# Fitting a nanobody to an acidic loop surface

This site on a response regulatory domain-containing protein posed a mixed chemical problem. Exposed aspartates sat among small nonpolar patches and backbone groups, so a binder had to satisfy charge and hydrogen bonding with little greasy surface to bury. All structures and binding outcomes here were computed predictions, not assay measurements.

Target: MPNILIGDDDEELTQLLQEYLHNHGIHCDCVHDGAAVIQRLKAVAHDDSAYDLLVLDIMMPKIDGLSVLRQLPNISDMPVIMLTAKG

Starting nanobody: EVQLVESGGGLVQTGDSLRLSCAASGSGVINKALAWFRQAPGKQRELVARVFPGGNAAYADFAKVRFTISRDTAKQTVYLQMSSLRPEDTAVYYCAVRIDLDRYWGQGTQVTVSS

Predicted starting complex, target first:
């Protein structure tokens, strides 16, 4: 079963995405700031089955998504999709 | 083109040490995490250890104490130093790299630990 990690501070959006993905057979965990993303990726670096994809929002508190993306090659080999906020 | 070639496997005794090598080639490989996996007969392939471009490593619980992963960027080689080997370490050991959505594997090297 596909597992996705979502990093996005919008709790309502992440709840909607979680429900939508669940209805399509995809499990996801959500974290709401860049520091939490980094900590979760480090915590599962030893477990190849933890997540298949990181969905990462740019605008997050503490450590933003671009800062996470810069650190990512040294903490995870997970594929990443970036979410951009456009008007 | 990504190529991974493992070597160093063999038949050893319980308690022995063994060093596996993986020669990695391909322009995209040097900036990616490199990993060792293993697959014992009748079991699923499992992560042993992963080493990142900056030199940090992550280990499966069974490997934390007895195994060390490292990489030599100049030689484009990743190593797995295995110590205090046990019969349950018997497996085919694979080198691997993930680039985007694709994962690339070597052909594997057999490690057999007898009692």
């Amino acid at each position: 079963m596909p597992n996705i990690l979502i990093g996005d501070d919008d709790e309502e959006l992440t709840q909607l995405l979680q429900e939508y993905l669940h209805n399509h057979g995809i499990h996801c965990d959500c974290v709401h700031d860049g520091a939490a993303v980094i900590q979760r990726l480090k915590a599962v670096a030893h477990d190849d089955s933890a997540y298949d994809l990181l969905v990462l929002d740019i605008m997050m508190p503490k450590i933003d998504g671009l800062s996470v993306l810069r650190q990512l090659p040294n903490i995870s080999d997970m594929p990443v999709i970036m979410l951009t906020a456009k008007g | 083109e990504v190529q991974l070639v493992e070597s160093g496997g063999g038949l050893v005794q319980t308690g022995d040490s063994l060093r596996l090598s993986c020669a990695a080639s391909g322009s995209g490989v040097i900036n990616k995490a490199l990993a060792w996996f293993r697959q014992a007969p009748g079991k699923q392939r499992e992560l042993v250890a992963r080493v990142f471009p900056g030199g940090n490593a992550a280990y499966a619980d069974f490997a934390k104490v007895r195994f060390t992963i490292s990489r030599d960027t100049a030689k484009q080689t990743v190593y797995l130093q295995m110590s205090s080997l046990r019969p349950e370490d018997t497996a085919v050991y694979y080198c691997a790299v993930r680039i985007d959505l694709d994962r690339y594997w070597g052909q594997g090297t057999q490690v057999t630990v007898s009692s």

Numbering is sequential along each chain rather than by an antibody scheme, and all replacements were in the binder. Initially, its Arg50 and Arg103 faced the target's aspartates, Phe52 lay across target residues Asn74 to Ser76, and Arg98 and Leu101 rested against target Pro79.

## CDR2 and its neighbouring loops

With F52M, P53S and A58V, the predicted grip on the target loosened sharply, and no reliable pose emerged. Phe52 had covered target Asn74, Ile75 and Ser76, Pro53 had grazed Pro73 and Asn74, and Ala58 had met Ala45. Losing a flat ring, loosening the loop or crowding Ala45 could each have contributed.

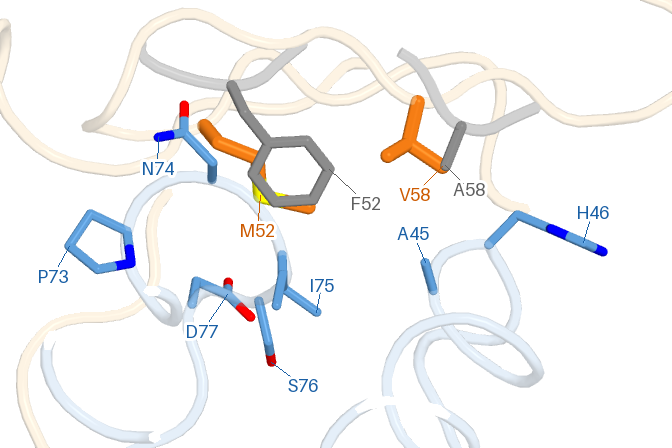
F52M and A58V near target Ala45 and Asn74 to Ser76, with old side chains gray, new ones orange and target residues blue. Only one of the repeated predictions is pictured each time, with dashes for its possible hydrogen bonds; only those that persist from model to model count as bonds in the text.

P53T with L101V appeared detrimental to predicted binding, leaving the pose uncertain. Proline made little contact but may have shaped CDR2, while the shorter valine may have struggled to reach target Pro79.

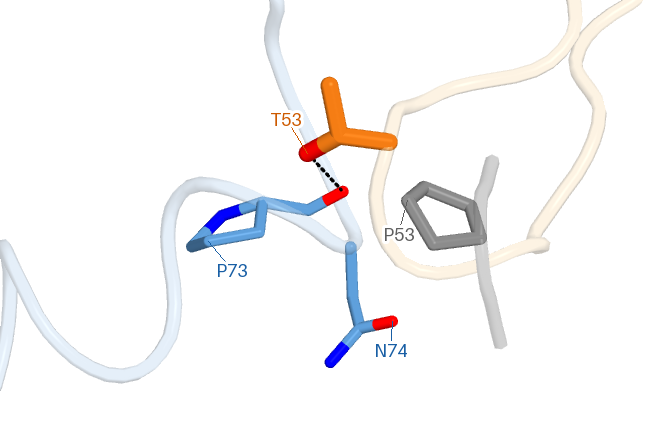
P53T beside target Pro73 and Asn74.

Carrying A33S and R50T, the binder was predicted to bind far less readily and could not be placed reliably. Ala33 had only brushed target Asp77, whereas Arg50 had formed salt bridges with Asp48 and Asp77 and a hydrogen bond to the Ala45 backbone. Short, neutral threonine could not supply that charge, making it the likelier culprit.

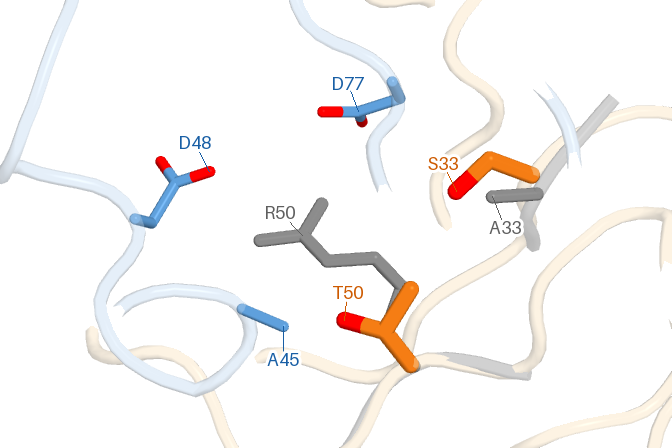
R50T and A33S, laid onto the earlier design's pose, near target Ala45, Asp48 and Asp77.

## Position 101 and the CDR2 flank

The predicted outcome of G54S with L101N was an improvement, and both were carried forward. Ser54 kept glycine's backbone hydrogen bond to target Asn74 and added side-chain contact. Asn101 still met target Pro79, but its amide also hydrogen-bonded to the Val80 backbone, which leucine's side chain could not do. Binder Arg98 gained a hydrogen bond to the target's Asp77 backbone, and Arg103 a salt bridge to that residue.

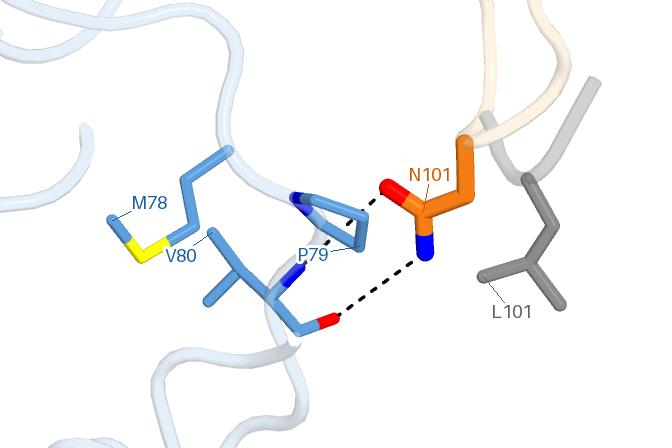
L101N beside target Met78, Pro79 and Val80.

The A57T and Y59I variant performed better in prediction than the best design so far and replaced it. Position 57 made no lasting target contact, and position 59 only skimmed target His46, before and after. These contacts did not explain the gain.

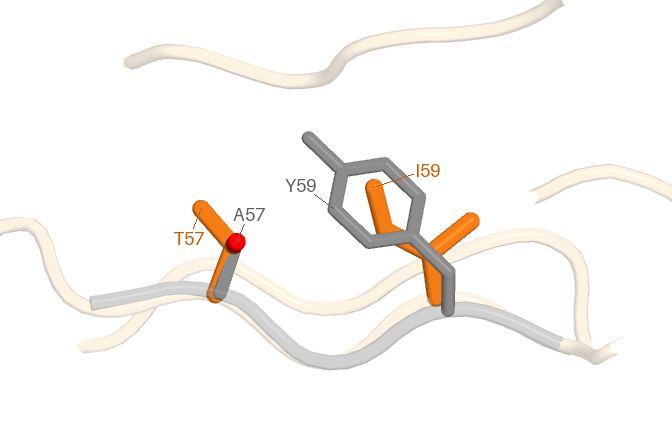
Y59I and A57T, with no target residue close enough to be drawn.

With A33S, A58G and N101W, the modelled grip weakened greatly. Ser33 gained a hydrogen bond to target Asp77, but Gly58 largely lost alanine's contact with Ala45 and His46. Trp101 reached target Leu53 and Pro79 while giving up the Val80 bond, and binder Arg103 lost its bridge to Asp77. The new contacts apparently could not offset the losses.

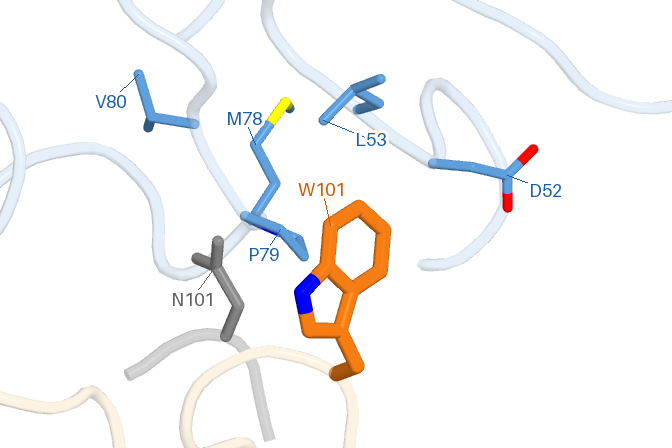
N101W near target Leu53, Pro79 and Val80.

K32Y with N101L appeared to harm predicted binding. Neither residue at position 32 held a steady target contact. Leu101 kept target Pro79 but dropped the Val80 hydrogen bond, a plausible source of the decline.

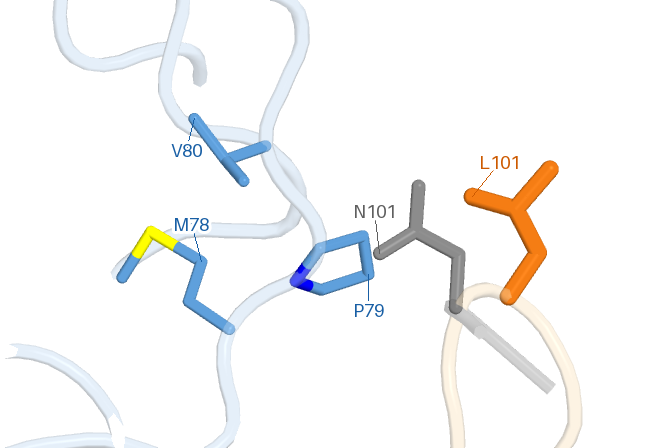
N101L beside target Met78, Pro79 and Val80.

## The aspartates and the Ala45 patch

Given N101D and R103S, the binder was expected to bind much less readily, with no dependable pose. Serine removed the arginine that bridged target Asp48 and Asp77. Aspartate replaced the hydrogen-donating amide near Val80 with a negative charge, probably unwelcome beside this acidic surface.

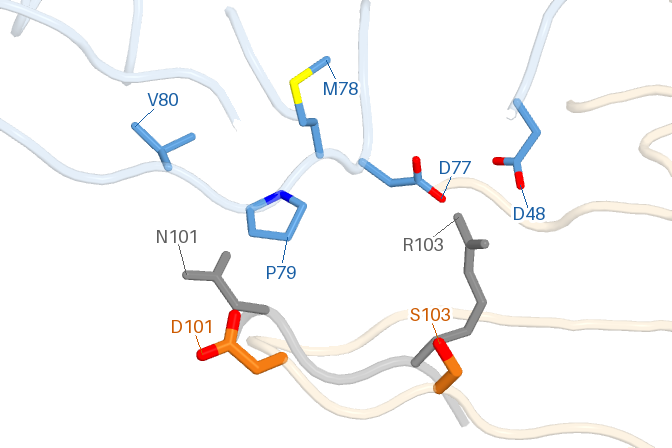
N101D and R103S near target Asp48, Asp77 and Val80.

The computed result of A58F with R103W was a large loss, and the pose was unresolved. Phenylalanine may have been too bulky where alanine met target Ala45 and His46, and tryptophan could not replace arginine's salt bridges.

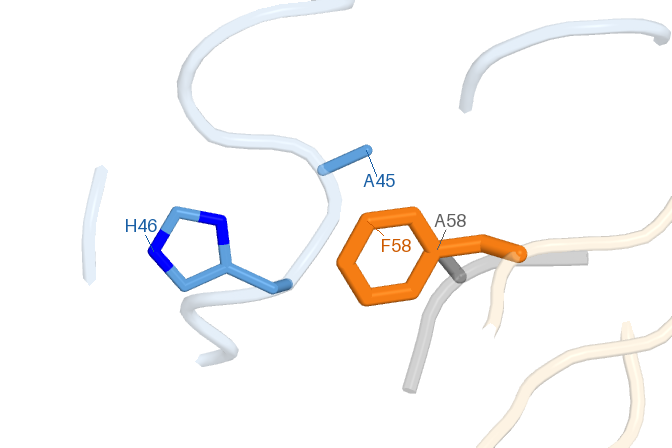
A58F beside target Ala45 and His46.

The R50K and S54L variant was predicted to perform on a par with the best design so far and was not kept. Lys50 preserved the bridges to target Asp48 and Asp77 and lay against Asp77, but lost the Ala45 backbone bond. Leu54 retained serine's backbone bond and contact with target Asn74, while binder Asn56 gained a bond to the Asn74 backbone. This suggested that charge mattered at 50 and that 54 was permissive.

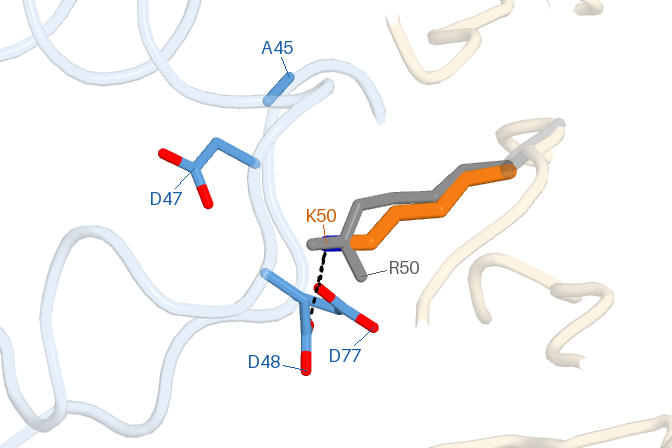
R50K near target Ala45, Asp48 and Asp77.

With A58T and N101Y, the predicted hold slackened markedly. Tyr101 kept both the target Pro79 contact and the Val80 bond, so that bond alone was no guarantee. Thr58 touched target Ala45 but lost His46, and binder Pro53 lost its contact with Asn74. Either larger side chain may have shifted the fit.

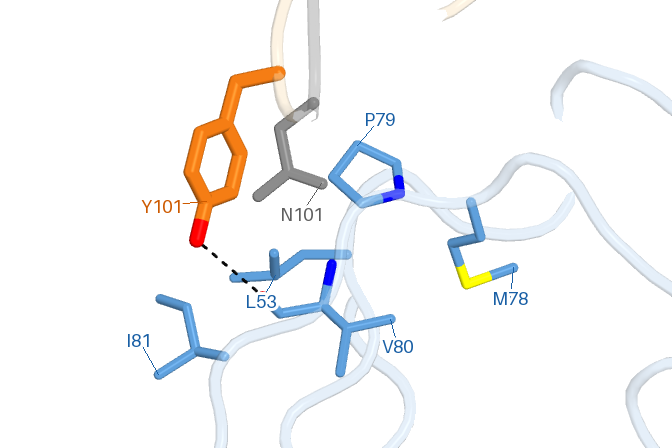
N101Y near target Leu53, Pro79 and Val80.

## The stretch from target Asn74 to Val80

F52W, N101S and R103Y together appeared severely detrimental in the model, which found no convincing pose. The variant enlarged the ring over target Asn74 to Ser76, shortened the side chain reaching Val80 and removed a charge facing the aspartates. Their effects could not be separated.

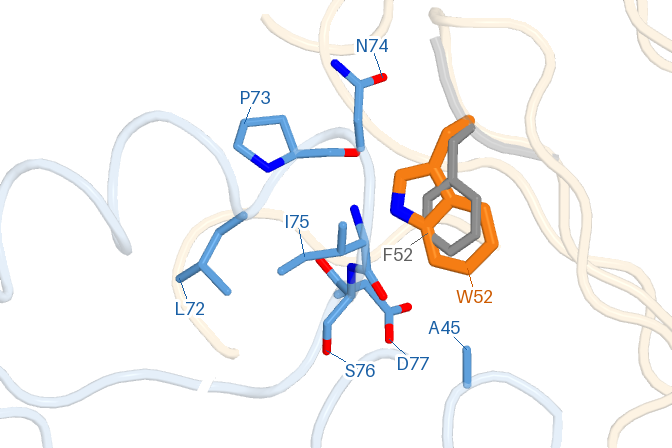
F52W, laid onto the earlier design's pose, near target Asn74, Ile75 and Ser76.

With I59Y and N101L, both reversions, the binder was predicted to bind less readily. Tyr59 grazed target His46 as isoleucine had, but binder Ala58 lost its contact there. Leu101 again lacked the Val80 bond, consistent with a preference for asparagine.

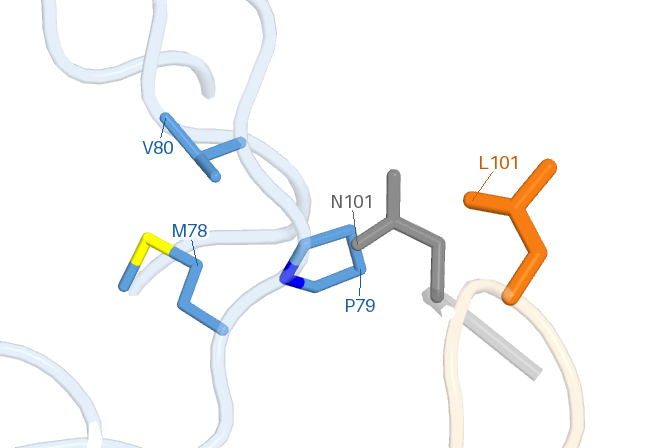
N101L near target Met78, Pro79 and Val80.

The modelled outcome of A58L with N101L was a steep loss, with no trustworthy pose. Leu101 had accompanied milder declines before, so crowding of target Ala45 and His46 by Leu58 probably added to the damage.

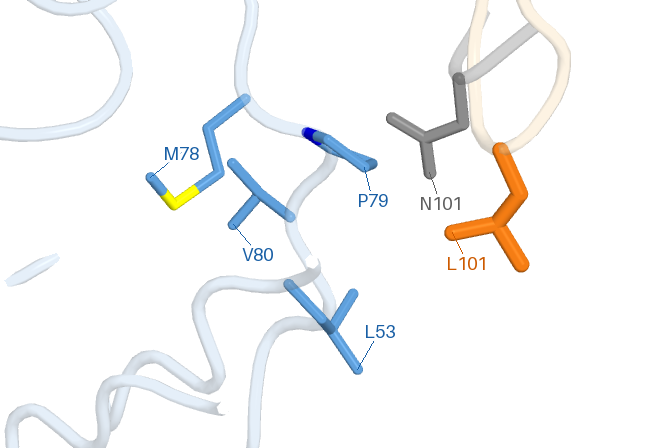
N101L near target Leu53, Pro79 and Val80.

The F52I and N101S variant performed far worse in prediction than the best design so far, and its placement was uncertain. Branched isoleucine may have covered target Asn74 to Ser76 poorly compared with a flat ring, and serine may have fallen short of Val80.

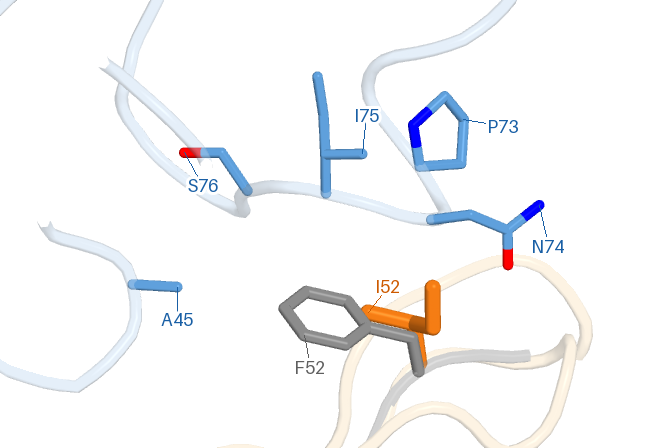
F52I, laid onto the earlier design's pose, near target Asn74, Ile75 and Ser76.

## CDR2 opposite target His46 and Asp48

With R50K, N56D and I59V, the predicted grip tightened, and all three were kept. Lys50 again bridged target Asp48 and Asp77, giving up the Ala45 bond for closer contact with Asp77. Position 56 made no steady contact before or after, and Val59 still only skimmed target His46. The contacts did not reveal which replacement helped.

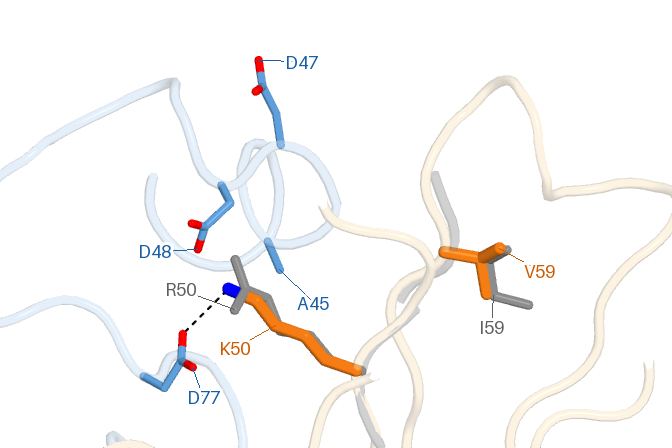
R50K and I59V, with target Ala45, Asp47, Asp48 and Asp77.

## What this target wants

That variant was the overall best, with a confidently modelled interface and far better predicted binding than the start. It carried R50K, G54S, N56D, A57T, Y59V and L101N.

Final nanobody: EVQLVESGGGLVQTGDSLRLSCAASGSGVINKALAWFRQAPGKQRELVAKVFPSGDTAVADFAKVRFTISRDTAKQTVYLQMSSLRPEDTAVYYCAVRIDNDRYWGQGTQVTVSS

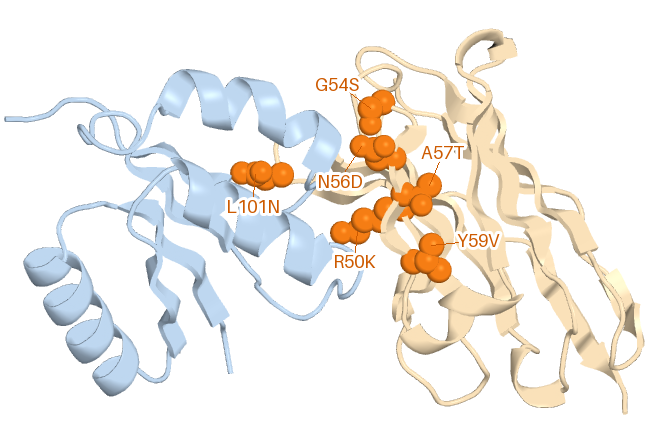
The final complex, with the target pale blue, the binder pale orange and side chains that differ from the start as orange spheres.

Because replacements always came in groups, preferences at individual positions remained inferences. The predictions favored long, positive side chains facing target Asp48 and Asp77: lysine or arginine at binder position 50, and arginine at 103. They favored Phe52 over target Asn74 to Ser76, Pro53 beside it, and Ala58 against target Ala45 and His46. At 101, asparagine suited best, touching target Pro79 while bonding to the Val80 backbone.

Binder Phe37, Leu47 and Arg98 also carried the interface but were never varied. Position 54 accepted different side chains while its backbone held target Asn74, and 56, 57 and 59 changed without making firm contact.

The predictions argued against neutralizing 50 or 103, replacing Phe52 or Pro53, making 58 either larger or smaller than alanine, and putting an aromatic or acidic side chain at 101.